# Side-chain preferences of a minibinder against a Deinococcus CBS domain protein

A lone tryptophan, the only one in the target sequence, sat on a helix at the binding site of a CBS domain-containing protein from Deinococcus. The rest of the site mixed small and hydrophobic side chains with polar and charged ones.

Target sequence: MLVHELMSAPAVVAPPSLSLPDAAHLMKSRGIRRLPVVDGSRLVGIVTDRDIREALPSKVSSLSPWEATTRLAAVSVQDVMRRSVLTTTADADARDAAHTLLHHRVGALPVIDDAGTVIGLLTVSDVLRDYARPAAAPGAPEARP

The starting design was a 63-residue helical minibinder: SSFDPYLVFLYILVLGYQEHIRELEAKGVSPDAPEMVEARRKHANALAPYRAEKAEFDARQAQ

Modelled complex:
Amino acid sequence: MLVHELMSAPAVVAPPSLSLPDAAHLMKSRGIRRLPVVDGSRLVGIVTDRDIREALPSKVSSLSPWEATTRLAAVSVQDVMRRSVLTTTADADARDAAHTLLHHRVGALPVIDDAGTVIGLLTVSDVLRDYARPAAAPGAPEARP
Amino acid sequence: SSFDPYLVFLYILVLGYQEHIRELEAKGVSPDAPEMVEARRKHANALAPYRAEKAEFDARQAQ
Repeated sequence: MLVHELMSAPAVVAPPSLSLPDAAHLMKSRGIRRLPVVDGSRLVGIVTDRDIREALPSKVSSLSPWEATTRLAAVSVQDVMRRSVLTTTADADARDAAHTLLHHRVGALPVIDDAGTVIGLLTVSDVLRDYARPAAAPGAPEARP
Repeated sequence: SSFDPYLVFLYILVLGYQEHIRELEAKGVSPDAPEMVEARRKHANALAPYRAEKAEFDARQAQ
């Protein structure tokens, strides 16, 4: 089983300048929790809903409402994103990609093509969705990437 | 934490623009001044989605 068979595609991506409120809106409206951050065609980071949630107290906790509003307008995904991003490819073995998720304790792998363009995202949920499909033959349940 | 960050951002924006409008009013800025018109526009733009998201959030908490 290959990564492209399980991945979410096309990827929903964010530019580095996207504000935190707009990133939260995008995640909410698309039903996703993670955004690869792409500058032009180049992957530069990944931001999660947890990253956004954890940034909120430090950005606003001692501010008046107007000061908090002004501060949040100045904070973008590039300010809170993880810059060291593990990736995979569409033709990679999905079990190897699942092992990478587990071993490195990351929730998602951006899927890149030969040019380095983000074409999809493989998440822990994508892997679990495949495993949770109705078991077929004798010998179930057996985990499948 | 289990809070919805988009709802929290909308709440902060609503309160922030409301405070800013009150400050402009206290300074005697005309309701027609560009600064006041813009502040009220941004307040309204945050308030509508805030109400929608708050209603959705409240519905999920009741489940």

All structures and effects described here were computed by a predictive model, and real binding may differ. Each step made one substitution in the incumbent, meaning the best design so far, and was judged against it. Substituted positions always refer to the binder.

Step 1. Changing Y to L at position 6, in the first helix, decreased predicted affinity. The tyrosine had rested against the target's A24, H25 and K28, whereas the leucine variant could not be placed on the target with confidence. In this design, the smaller side chain may have left too much of that helical patch uncovered.

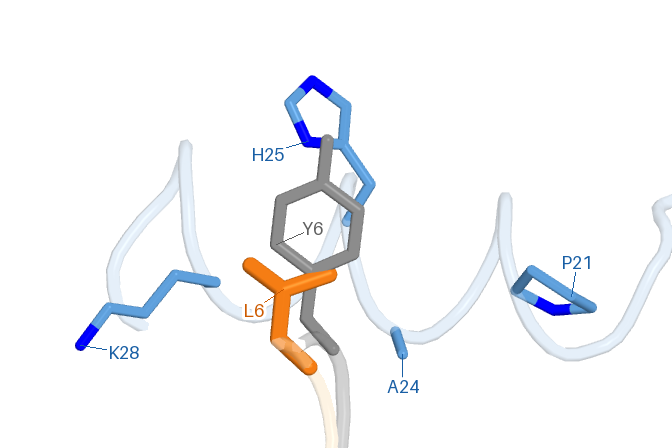
Y to L at position 6, with the old side chain in gray, the new one in orange and target residues P21, A24, H25 and K28 in blue. These views use one predicted model apiece and draw its polar contacts as dashes; only those that persist from model to model count as bonds in the text.

Step 2. Predicted affinity also fell with E to R at position 53, in the second helix. The glutamate had formed a salt bridge with the target's K28, and no reliable binding arrangement emerged for the variant. Reversing the charge probably turned an attraction to that lysine into a repulsion.

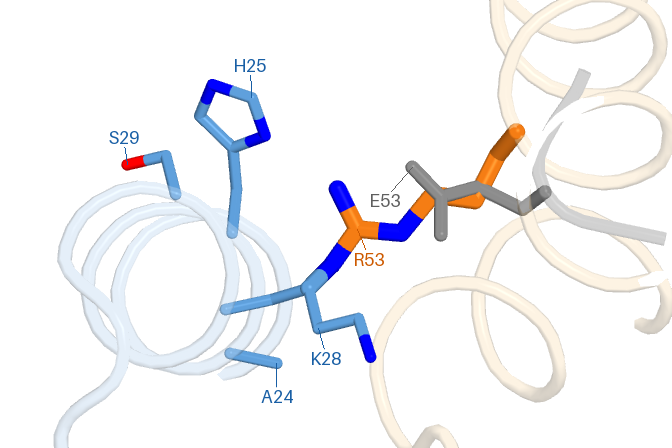
E to R at position 53, beside target residues A24, H25, K28 and S29.

Step 3. Substituting L to V at position 13 left predicted affinity about the same, so the incumbent stayed. This first-helix leucine had leaned on the target's T69, which the shorter valine only grazed, and the binder's Y17 lost its own contact with that threonine. Close packing on T69 apparently contributed little.

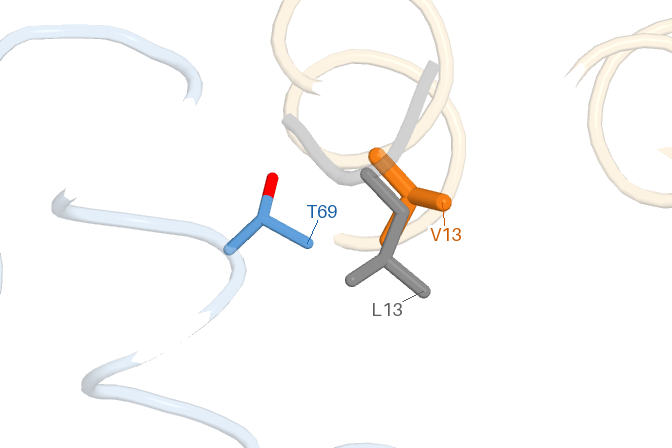
L to V at position 13, next to the target's T69.

Step 4. With G to L at position 16, predicted affinity decreased. The glycine, in the first helix, had only brushed the target's P65, W66 and T69, and the leucine variant gave no dependable complex. Sparse contacts can look like room to fill, but here the lack of a side chain may have let the helices approach closely.

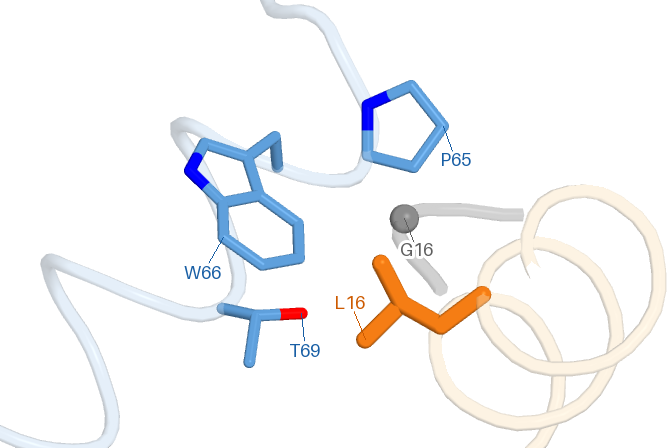
G to L at position 16, facing target residues P65, W66 and T69.

Step 5. A smaller substitution, G to V at position 16, likewise lowered predicted affinity. The glycine's light touch on the target gave way to an uncertain placement of the binder. Valine branches right beside the backbone, so it was plausibly still too bulky for the gap.

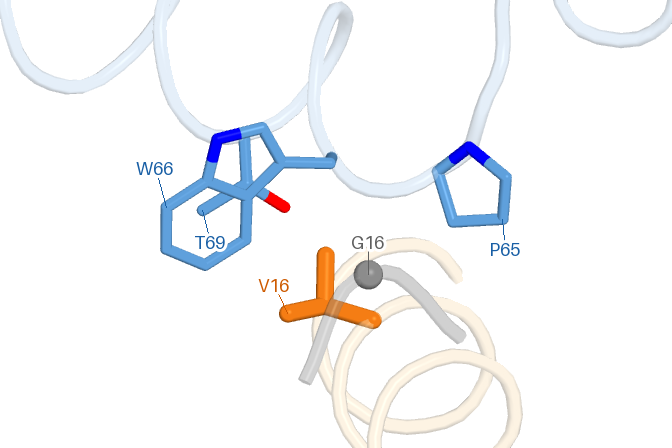
G to V at position 16, with the target's P65, W66 and T69.

Step 6. Predicted affinity decreased for G to R at position 16. Arginine is flexible and can sometimes bend out toward solvent, yet this variant also lacked a convincing fit. Flexibility did not seem to make up for the added volume beside the target's P65 and W66.

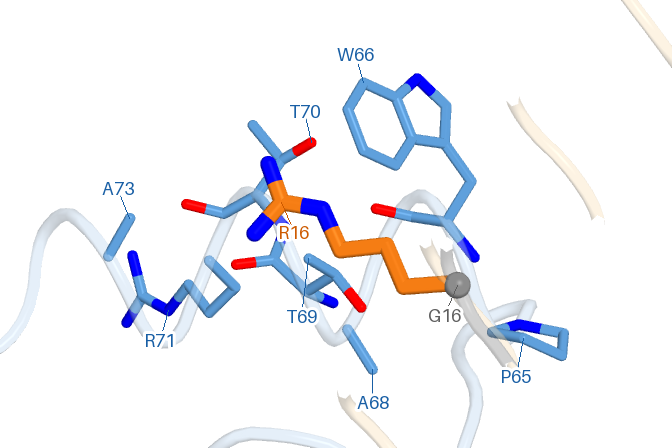
G to R at position 16, overlaid on the earlier design's pose, near target residues including P65, W66, T69 and T70.

Step 7. Exchanging Y to H at position 17 reduced predicted affinity. From the first helix, the tyrosine had lain against the target's W66 and T69, but with histidine the binding geometry was uncertain. A smaller, more polar ring was probably a poorer partner for the broad surface of the tryptophan.

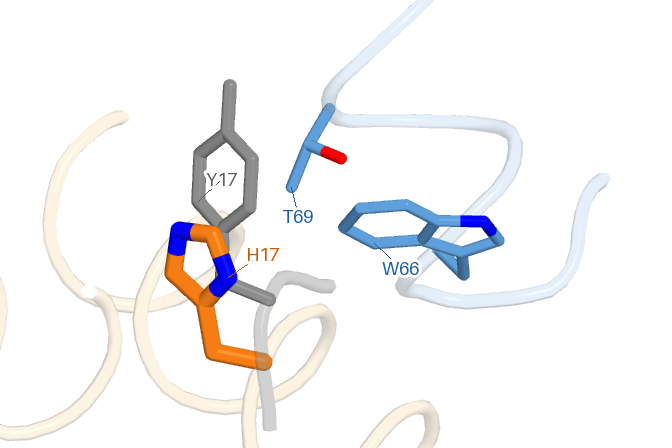
Y to H at position 17, alongside target residues W66 and T69.

Step 8. The substitution I to E at position 12 brought a decrease in predicted affinity. This first-helix isoleucine had nestled against the target's A68 and L72, with a backbone hydrogen bond to T69. The variant yielded no trustworthy contacts to compare, but burying a charge among nonpolar side chains is usually costly.

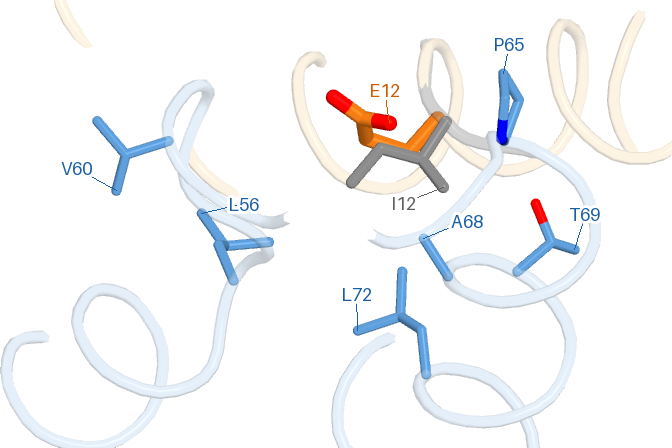
I to E at position 12, among target residues L56, V60, P65, A68, T69 and L72.

Step 9. Predicted affinity dropped sharply with Y to D at position 17. The binder could no longer be positioned reliably, and aspartate had no ring to offer the target's W66. Together with the milder loss for histidine, this suggested that the position needed a large, mostly nonpolar surface.

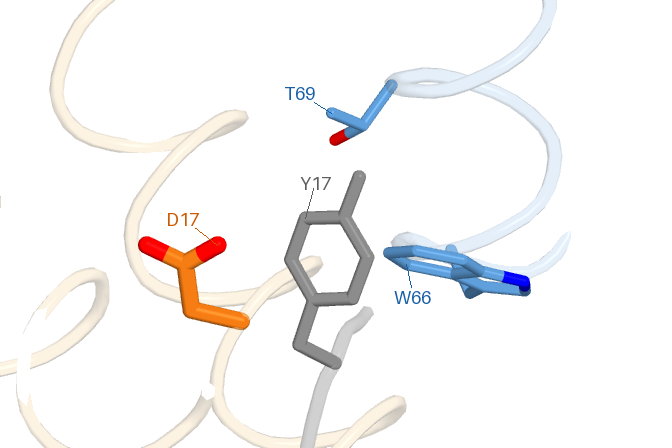
Y to D at position 17, with the target's W66 and T69.

Step 10. Going from Y to S at position 6 decreased predicted affinity. Serine could supply little of the surface that tyrosine had laid over the target's A24, H25 and K28, and the modelled complex was doubtful. As with leucine, reduced coverage of that patch was a likely cause.

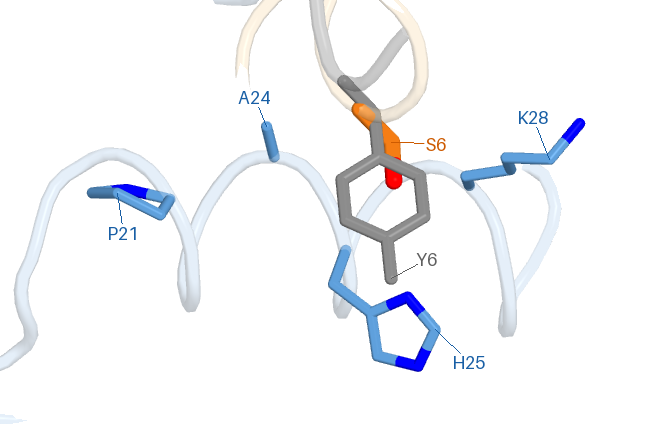
Y to S at position 6, near target residues P21, A24, H25 and K28.

Step 11. After E to M at position 19, predicted affinity was lower. This first-helix glutamate had touched the target's P65 and W66 while hydrogen bonding to S64 and the backbone of W66. Methionine has similar reach but is a poor hydrogen bond acceptor, which may explain why the variant found no well-defined placement.

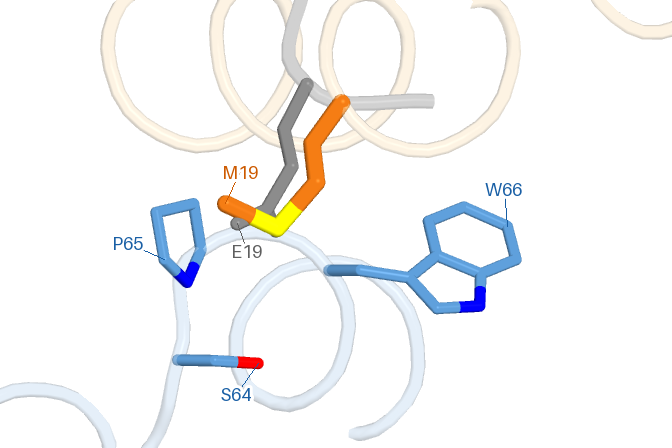
E to M at position 19, beside target residues S64, P65 and W66.

Step 12. A large decrease in predicted affinity followed G to D at position 16. Like every other replacement tried for this glycine, it left the complex uncertain. Aspartate probably added to the crowding a charge held close to the backbone, where water would struggle to reach it.

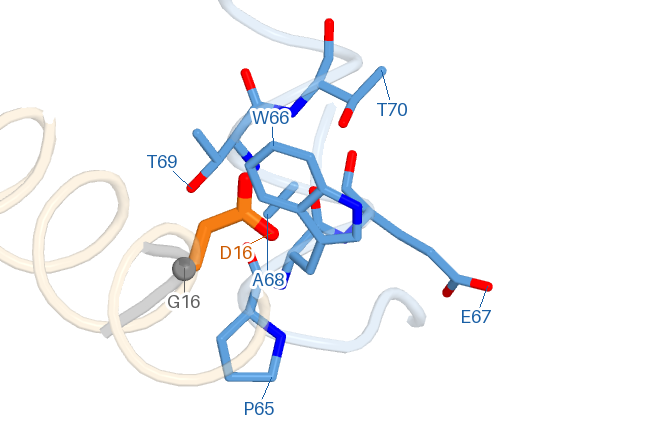
G to D at position 16, superimposed on the earlier design's pose, near target residues including P65, W66, E67 and T69.

Step 13. Changing H to W at position 20 lowered predicted affinity. The histidine, in the first helix, had sat against the target's W66, and no clear arrangement was predicted for its replacement. Two tryptophans can pack well together, but the larger ring may not have fitted here.

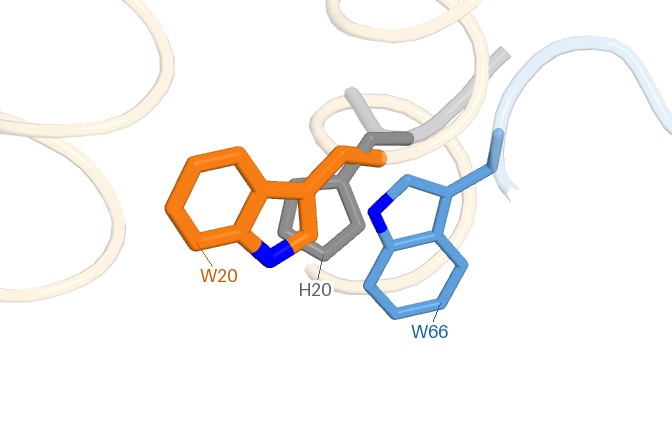
H to W at position 20, next to the target's W66.

Step 14. With L to F at position 10, predicted affinity increased greatly, and the variant became the incumbent. The first-helix leucine had made no consistent contact, whereas phenylalanine reached the target's A24 and K28. Its ring probably suited the alanine's methyl group and the hydrocarbon stretch of the lysine. Nearby, the binder's Y6 left the target's H25 and picked up D49 and R53, while the binder's I12 gained the target's V60. The improvement came despite losing the salt bridge from binder D4 to target K28 and the contact from binder V8 to target L56.

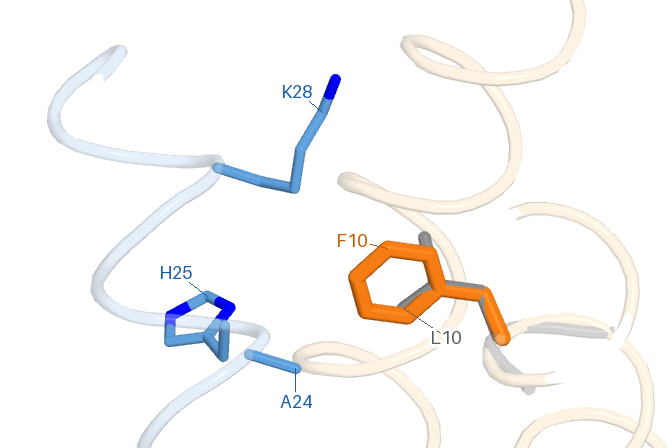
L to F at position 10, with both binders overlaid in the variant's pose beside target residues A24, H25 and K28.

Step 15. Repeating Y to L at position 6, now alongside the binder's F10, increased predicted affinity, and both substitutions were carried forward. The tyrosine had contacted the target's K28, D49, I52 and R53; leucine gave up R53, kept the others and added A24. The binder's D4 regained its salt bridge to target K28, and its P5 reached target D49, while its I12 traded the target's A68 for L56. The same substitution had hurt in step 1. Plausibly, once F10 supplied a ring over the target's A24 and K28, a compact side chain fitted better next to it.

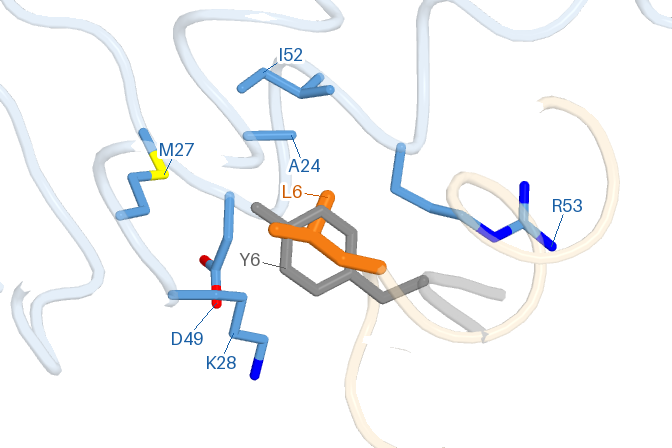
Y to L at position 6, among target residues A24, M27, K28, D49, I52 and R53.

Step 16. Predicted affinity was essentially unchanged by N to L at position 45, and the substitution was not kept. Both side chains rested on the target's H25 from the second helix. That contact seemed indifferent to whether an amide or a hydrocarbon made it.

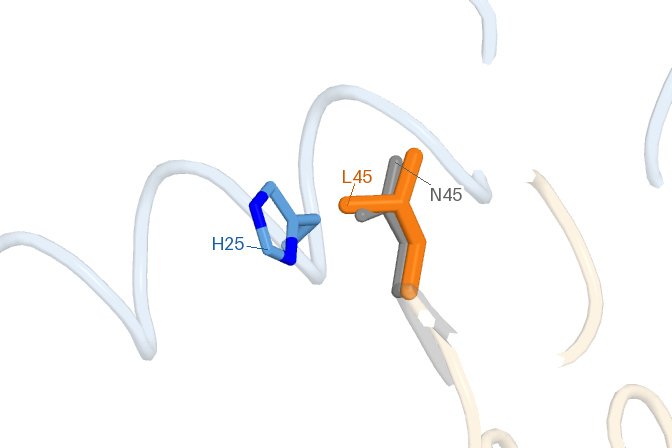
N to L at position 45, beside the target's H25.

Step 17. Substituting P to D at position 49 raised predicted affinity and gave a new incumbent. The proline, in the second helix, had touched the target's K28. Aspartate kept that contact and also lay against the target's H25, forming a hydrogen bond with it. The binder's E56 gained a salt bridge to K28, while its D4 and L6 lost their contacts with that lysine. Binder D4 also no longer sat near the like charge of the target's D49. The new polar contacts probably helped, although removing a proline from a helix may have contributed too.

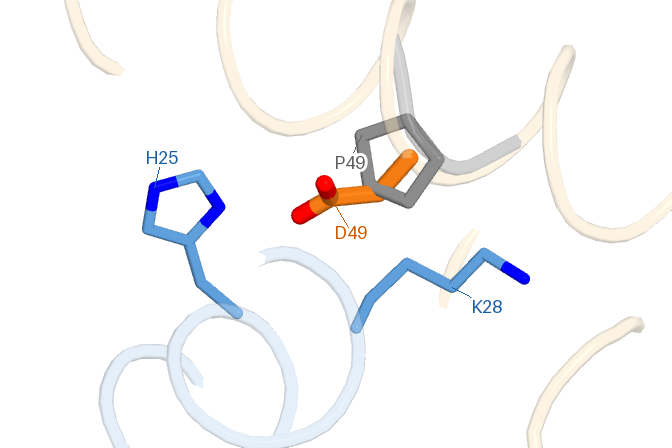
P to D at position 49 of the binder, with target residues H25 and K28.

The best design overall combined Y to L at position 6, L to F at position 10 and P to D at position 49. Its predicted affinity was far higher than that of the start, and its interface was modelled with confidence.

Final sequence: SSFDPLLVFFYILVLGYQEHIRELEAKGVSPDAPEMVEARRKHANALADYRAEKAEFDARQAQ

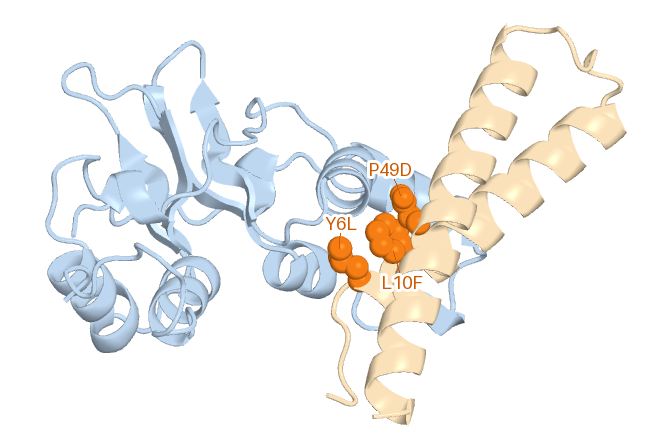
The whole final complex, with the target in pale blue, the binder in pale orange and the side chains that differ from the start as orange spheres.

The predictions favored a hydrophobic face on the binder's first helix. Its F9, never varied, sat among the target's L20, P21, A24, I52, L56 and L72, while its I12 met L56 and V60. Phenylalanine at position 10 covered the target's A24 and K28, and leucine was preferred to tyrosine at position 6 only with that ring present.

Around the target's W66, the predictions favored glycine at binder position 16, tyrosine at 17, a hydrogen-bonding glutamate at 19 and histidine over tryptophan at 20. On the second helix they favored acidic side chains: aspartate at 49 for the target's H25, and glutamate at 53, joined by the unvaried E56, for the target's K28 and R33. Positions 13 and 45 each tolerated the one alternative tried. The changes to avoid, by these predictions, were adding a side chain at 16, placing an acid at 12 or 17, removing the hydrogen bonds at 19 and putting a positive charge at 53.